A helical minibinder against a bacterial heme oxygenase

The starting design is a helical minibinder of 85 residues, set against a mostly helical site on a biliverdin-producing heme oxygenase from Paenibacillaceae.

Target sequence: MKLHILERLKAESAPYHDQVESNPYAAGIMAGTLDLDAYTHYLELFYGFIAPLEEQAEASGALDASGYDLADRRKTPMLEQDLGHLGLSPEQIRALPRCSDLPDVSTPGKLLGCFYVIEGSTMGGQMITRQLSKTLAVSPEAGLRYFNAYGAQTRERWSAFRERLAEAGADESRSDEMTEAAISTFRLLQRWIDADLTAPR

Starting binder sequence: GIEELEDDLEDLESDLELLEEMPKDDGQDYVALFMIMFAVRTAAKIRAIGHDRLRRRLRRIVERARAAMEGDLEDEYEALLEMLA

This is the structural model for those sequences.
């Protein structure tokens, strides 16, 4: 019996998702111990992964065929807004390290699988916003724009994206591609965060 | 103090309402895992002061969240409910 693509994505990517969420920045947010400098650095890590990923997706010949509305879903400007509020100049933001080991977005299925990871993470952002608002002088308008990307539309935006995934993944070959791309994206994001955690500071 | 813990429980009750309305997907898992991590820390704070009413309130939140997840994350919920026994 074949699993529906949405069930497949959830089941096969879950261990890699759990691994990414086990990082010390996430733990610090939940403990109420992440200070402003550490939070800023966590956003720098997301910028360093998401900005080049969105640039590659924008340049990809697969974007239109994927049906992913990058123009309406782009998160790089949200991260830039947050980093600017937290004290980085435009020059400092442009000079931030960028991940060079990015997932492959060269086909519609791979692109959708990669952005499954990015879009799924928006569902936890309201809770992160609440925890950080209690402990830091930040808000959705001032330092938490990225984690509150869709605001009141979060469930609607996730539901619409899930519908697109279901449509695209009706084909088994694309379903395989999407699932493998989601796993690869989680693993590469994990590697990016781990490389930072082991760097001298 | 107790006022902070009551606020934390109100937040968890709001999260529970969201969790119960969501379709079963990875988005729901994100919400549930976040709630579990937060509830573990809240449970530890309640245990440290020995406050039985707050413990029972948190236990009810956790039991409803577990029911909403329909078998997902069972190991995590069992460990959390042991903390709240």
């Amino acid at each position: 019996m074949k699993l529906h693509i949405l069930e497949r994505l959830k089941a096969e990517s879950a261990p890699y998702h759990d691994q990414v969420e086990s990082n010390p920045y996430a733990a610090g947010i939940m403990a109420g111990t992440l200070d402003l400098d550490a939070y800023t650095h966590y956003l720098e890590l997301f910028y360093g992964f998401i900005a080049p990923l969105e640039e590659q997706a924008e340049a990809s010949g697969a974007l239109d065929a994927s049906g992913y509305d990058l123009a309406d879903r782009r998160k790089t400007p949200m991260l830039e807004q947050d980093l600017g509020h937290l004290g980085l100049s435009p020059e400092q933001i442009r000079a931030l390290p960028r991940c060079s080991d990015l997932p492959d977005v060269s086909t519609p299925g791979k692109l959708l699988g990669c952005f499954y990871v990015i879009e799924g993470s928006t569902m936890g952002g309201q809770m992160i916003t609440r925890q950080l608002s209690k402990t830091l002088a930040v808000s959705p308008e001032a330092g938490l724009r990225y984690f509150n990307a869709y605001g009141a539309q979060t469930r609607e935006r996730w539901s619409a994206f899930r519908e697109r995934l279901a449509e695209a993944g009706a084909d088994e070959s694309r379903s395989d591609e999407m699932t493998e791309a989601a796993i690869s994206t989680f693993r590469l994001l994990q590697r990016w965060i781990d490389a930072d955690l082991t760097a001298p500071r | 103090g107790i006022e902070e813990l009551e606020d934390d429980l109100e937040d968890l009750e709001s999260d529970l309402e969201l969790l119960e309305e969501m379709p079963k997907d990875d988005g729901q898992d994100y919400v549930a895992l976040f709630m579990i991590m937060f509830a573990v820390r809240t449970a530890a704070k309640i245990r440290a002061i020995g406050h039985d009413r707050l413990r029972r309130r948190l236990r009810r939140i956790v039991e409803r969240a577990r029911a909403a997840m329909e078998g997902d994350l069972e190991d995590e919920y069992e460990a959390l409910l042991e903390m709240l026994a």

The binder's second helix supplies most of the packing. Its Tyr30 lies against target His17, Glu21, Gly120 and Ser121, while its Phe34, Met37, Phe38 and Arg41 gather around target Met30. Aspartates on the binder's first two helices and its loops form salt bridges with target Lys10, Arg130, Lys134 and Arg162.

All structures and outcomes are computed rather than measured, with binding judged by how a structure prediction model scores each interface. Every variant is made from the baseline, the best design so far, and compared with it.

The first variant, F38Y, adds a hydroxyl to a second-helix ring that rests against target Met30 and Gln131. The score is essentially unchanged, and the starting design remains the baseline. Tyrosine keeps both contacts and forms a hydrogen bond to Gln131, which may only repay the cost of taking the polar groups out of water.

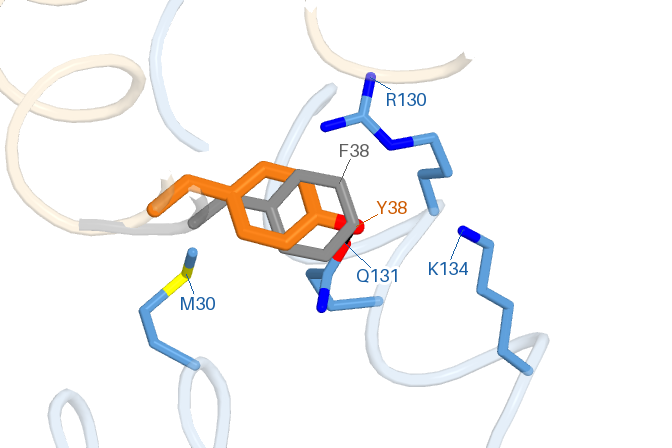
F38Y beside target Met30, Arg130, Gln131 and Lys134, with the old side chain in gray, the new one in orange and target residues in blue. The close-ups each come from a single predicted structure, whose polar contacts are dashed; the discussion ignores those that don't recur across predictions.

On the binder's first helix, D15I replaces an aspartate that touches target Met127 and forms a salt bridge with target Arg130. This variant is less likely to bind, by the model, and Asp15 stays. No reliable pose emerges, so the new contacts are unknown. A likely cause is that isoleucine offers the arginine neither a countercharge nor a side-chain hydrogen bond.

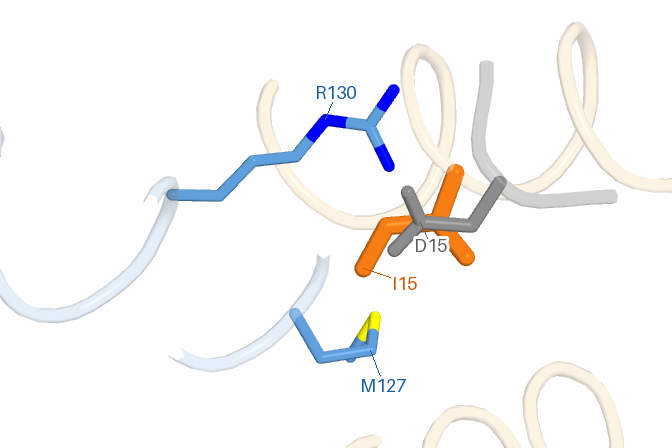
D15I with target Met127 and Arg130.

V31A trims a second-helix valine that only grazes target Met123 and Met127. The modelled interface holds steady, and the baseline is kept. Alanine retains a faint contact with Met127, suggesting that the valine contributes little packing in this design.

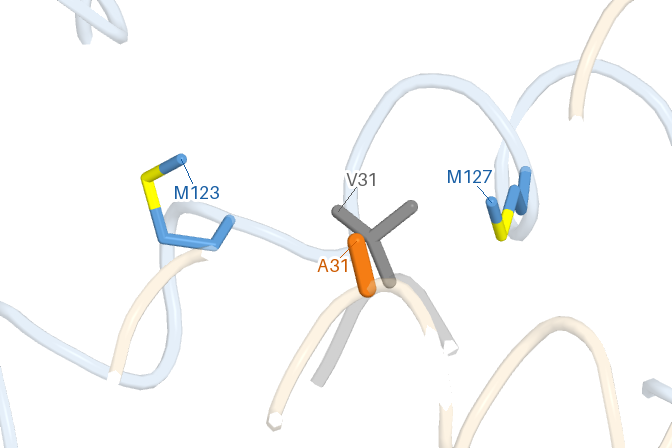
V31A with target Met123 and Met127.

Binder Asp25 sits in the loop before the second helix, where it lies against target Arg162 and pairs with its charge. D25E lengthens it by one methylene group. The variant is inferior by the score and is set aside. The model cannot place it with confidence, but since the charge is conserved, the reach and geometry of the acid probably matter here.

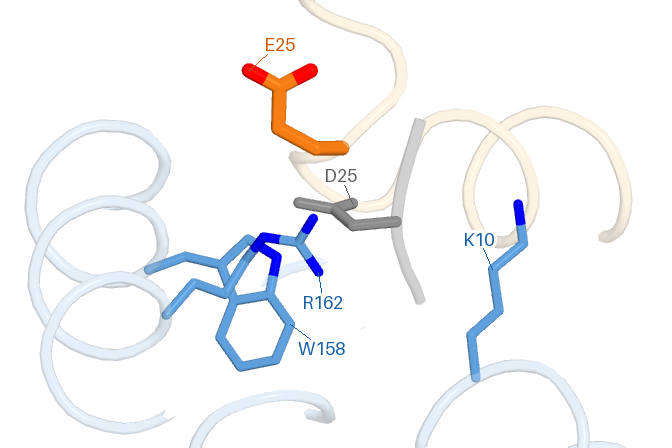
D25E with target Lys10, Trp158 and Arg162.

D8R reverses the charge of a first-helix residue that forms a salt bridge with target Lys134. The modelled interface improves, and this variant becomes the baseline. In place of the salt bridge, Arg8 makes a hydrogen bond to the backbone of target Met30. Arginine's length and hydrogen bond donors plausibly give the first helix an anchor that aspartate cannot provide.

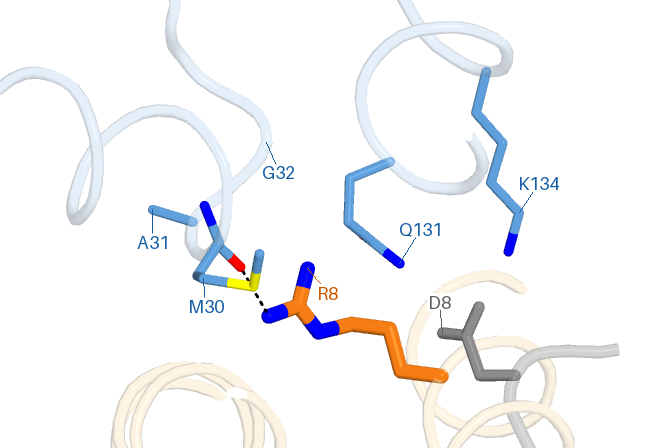
D8R with target Met30, Ala31, Gly32, Gln131 and Lys134.

M35V alters a second-helix methionine that leans on target Met127. By the model, the variant is far less likely to bind, so Met35 is retained. There is no dependable pose to inspect. Valine is shorter, branches close to the backbone and is less suited to a helix, so it may both miss Met127 and unsettle the main binding helix.

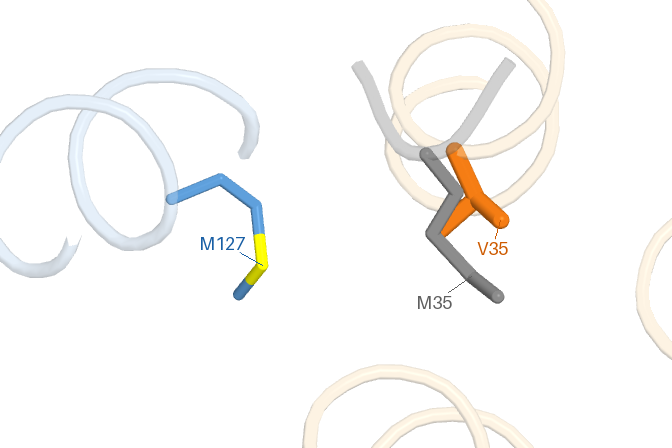
M35V with target Met127.

Near the start of the second helix, D29E extends an aspartate that lies along target Lys10 and forms a salt bridge with it. The variant is level with the baseline by the score and is not adopted. Glutamate still touches the lysine but loses the salt bridge, which suggests that this particular pairing is dispensable.

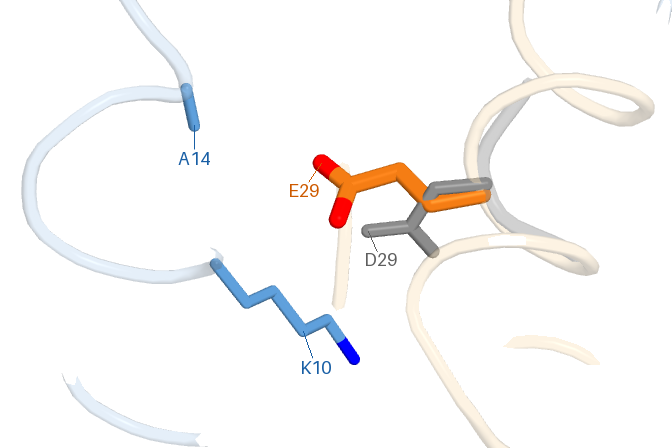
D29E with target Lys10 and Ala14.

L18E/L33R puts charges in place of two binder leucines. Leu18, on the first helix, now only brushes target Arg155, while Leu33, on the second, rests against target His17 and Asp18. The pair is superior by the score, and both mutations enter the baseline.

Glu18 lies against Arg155 and forms a salt bridge with it. Arg33 contacts target His17 and Glu21, with a hydrogen bond to the histidine and a salt bridge to target Asp18. Elsewhere, binder Met22 gains contact with Arg155, binder Asp29 loses its bridge to target Lys10, and binder Phe34 leaves Glu21. Better charge matching probably explains the gain, although this variant cannot apportion it between the mutations.

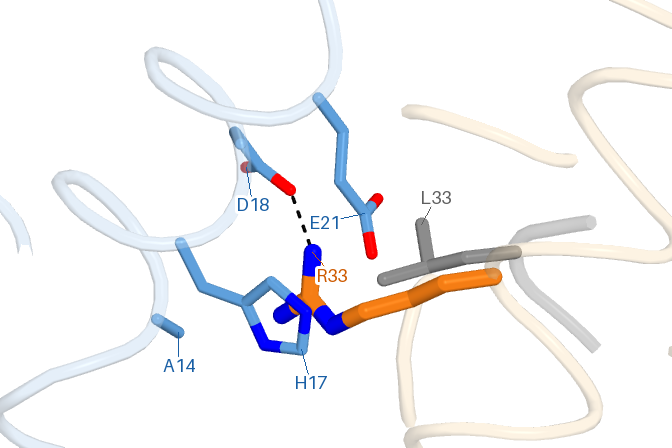
L33R with target Ala14, His17, Asp18 and Glu21.

D29K reverses the charge of binder Asp29, which still touches target Lys10. The modelled interface deteriorates, and the aspartate stays. The new lysine also touches Lys10, while binder Arg33 adds packing against target Asp18 and binder Phe34 regains target Glu21. With no salt bridge left to lose, the likely cost is that of placing one positive side chain beside another.

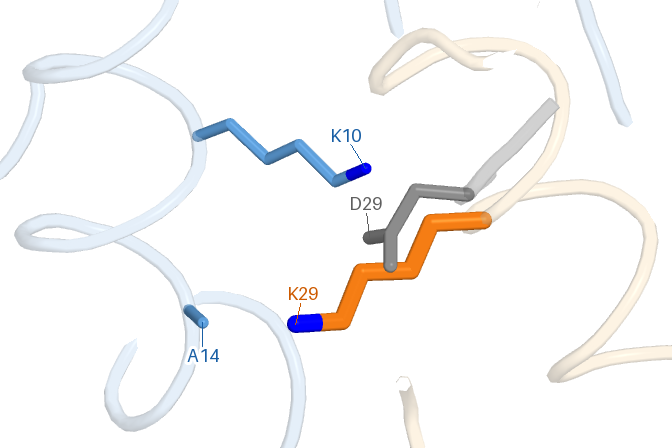
D29K with target Lys10 and Ala14.

Y30W enlarges a second-helix ring that, in the baseline, sits among target His17, Gly120, Met123 and Trp158. The model rates this variant more likely to bind, and it becomes the baseline. Trp30 keeps those neighbors, adds target Tyr116, Val117, Ser121 and Phe186, and forms a hydrogen bond to Tyr116. The larger indole appears to fill the pocket more fully. Nearby, binder Asp26 trades packing against target Tyr116 and Trp158 for Arg162, and binder Phe34 trades target Met30 for Met123.

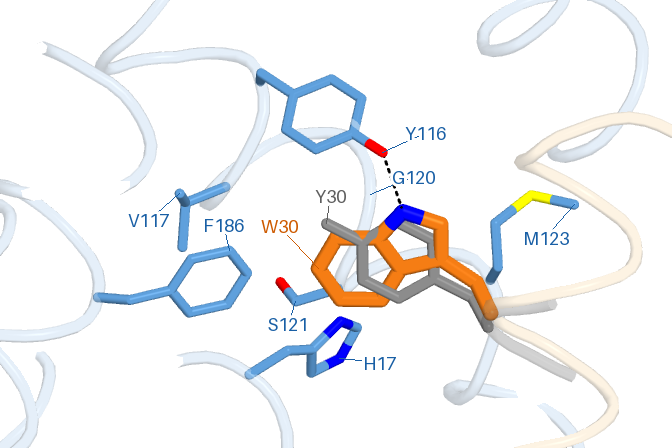
Y30W with target His17, Tyr116, Val117, Gly120, Ser121, Met123 and Phe186.

On the binder's fourth helix, E76H replaces a glutamate that lies close to target Asp18. The variant is superior by the score and is carried forward as the baseline. His76 forms a hydrogen bond to Asp18, so the gain probably comes from exchanging repulsion between two acids for a compatible polar contact.

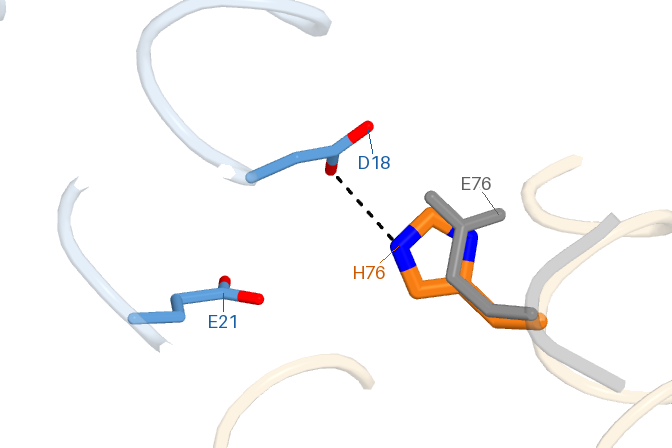
E76H with target Asp18 and Glu21.

R33Y/H76N changes two binder residues facing that acidic patch. Arg33 lies against target His17 and Glu21 and now forms salt bridges with both Asp18 and Glu21, while His76 has its hydrogen bond to Asp18. The modelled interface deteriorates sharply, and neither mutation is kept.

Asn76 preserves the hydrogen bond. Tyr33 touches both acids and makes hydrogen bonds to the side chain and backbone of Asp18, but cannot form salt bridges. Binder Asp26 regains target Tyr116 and Trp158, binder Asp29 again bridges to target Lys10, and binder Phe34 loses target Met123. Removing a positive charge from between two acids is a plausible cause of the decline, though neither mutation is tested alone.

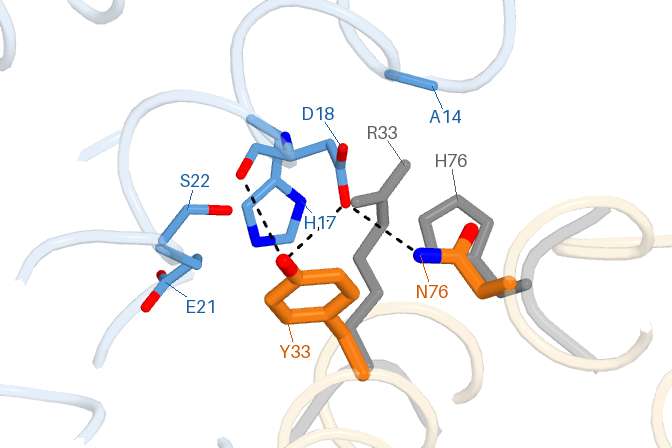
R33Y/H76N with target Ala14, His17, Asp18, Glu21 and Ser22.

E18Q neutralizes binder Glu18, which by this stage makes only glancing contact with target Gln126 and Arg155. The variant is about as likely to bind, by the model, and the baseline stands. Glutamine touches the same residues just as lightly. The charge seems to matter little here, an indirect hint that Arg33 supplies more of the benefit of L18E/L33R.

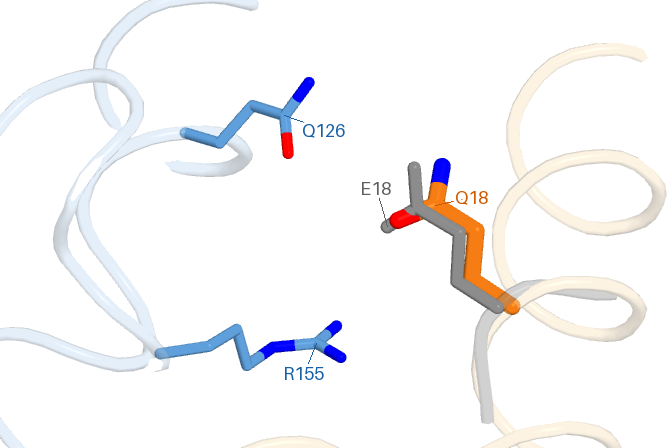
E18Q with target Gln126 and Arg155.

W30F puts a smaller ring in place of binder Trp30, which spans the target pocket from His17 to Phe186 and has a hydrogen bond to Tyr116. The score is much the same, and Trp30 remains. Phenylalanine keeps target His17, Tyr116, Gly120, Met123 and Trp158 but gives up Val117, Ser121, Phe186 and the hydrogen bond, while binder Asp26 regains Trp158. Size alone therefore cannot explain tryptophan's advantage over tyrosine. The pocket may instead accommodate tyrosine's hydroxyl poorly, although the contacts do not establish this.

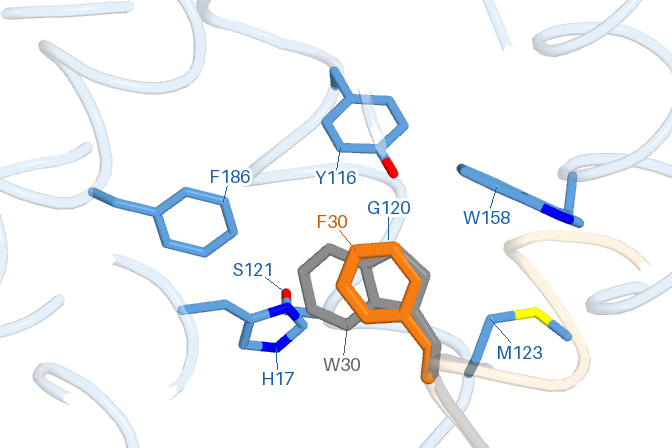
W30F with target His17, Tyr116, Gly120, Ser121, Met123, Trp158 and Phe186.

D72R reverses the charge of a binder loop residue that forms a salt bridge with target Lys10. The modelled interface neither improves nor deteriorates appreciably, so Asp72 is kept. Arg72 brings a like charge near the lysine, and binder Asp26 loses contact with it. However, binder Asp29 recovers its salt bridge to Lys10, which may compensate.

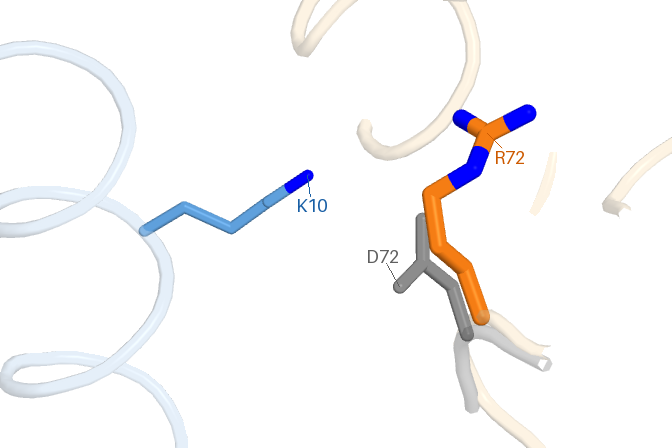
D72R with target Lys10.

E18K/R41A reverses binder Glu18, at the fringe of target Gln126 and Arg155, and shortens binder Arg41, which rests on target Met30 and Ala31 from the second helix. The variant is comparable by the score, leaving the baseline unchanged. Lys18 forms a hydrogen bond to Gln126, and Ala41 still reaches Met30 and Ala31. Both positions appear tolerant, although opposing effects could cancel.

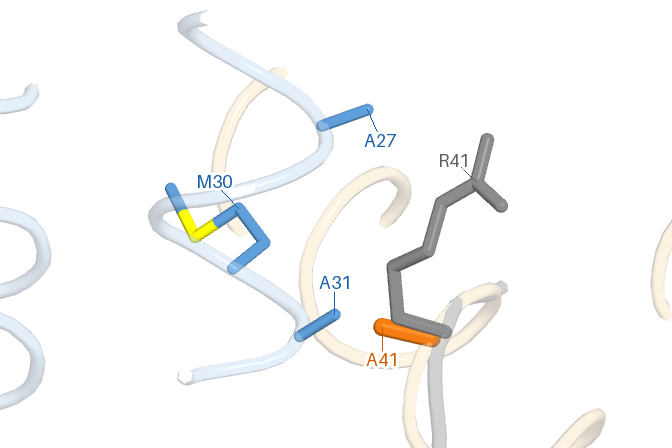
R41A with target Ala27, Met30 and Ala31.

The best design overall carries D8R/L18E/Y30W/L33R/E76H. It is far superior to the starting design by the score, and its interface is predicted with confidence.

Final binder sequence: GIEELEDRLEDLESDLEELEEMPKDDGQDWVARFMIMFAVRTAAKIRAIGHDRLRRRLRRIVERARAAMEGDLEDHYEALLEMLA

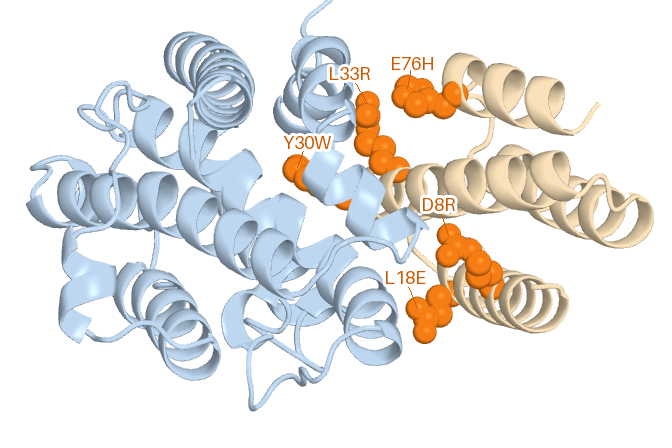
The final complex, with the target in pale blue, the binder in pale orange and the side chains that differ from the start as orange spheres.

Against this target, the predictions favor a hydrophobic core on the binder's second helix. Position 30 takes tryptophan or phenylalanine in preference to tyrosine, and position 35 favors a long, flexible methionine against target Met127. Binder Phe34, Met37 and Phe38 extend the packing, though the first two are never varied.

Around that core, the predictions favor polar groups matched to their surroundings: aspartates at binder positions 15 and 25 for target Arg130 and Arg162, arginine at 8 for the backbone of target Met30, and arginine at 33 with histidine at 76 for the patch formed by target Asp18 and Glu21. Binder positions 18, 31, 38, 41 and 72 tolerate the substitutions tried. The changes to avoid, by the model, are isoleucine in place of the acid at 15, a longer acid at 25, lysine at 29, a short branched side chain at 35, an acid at 76, and the neutral pairing of tyrosine at 33 with asparagine at 76.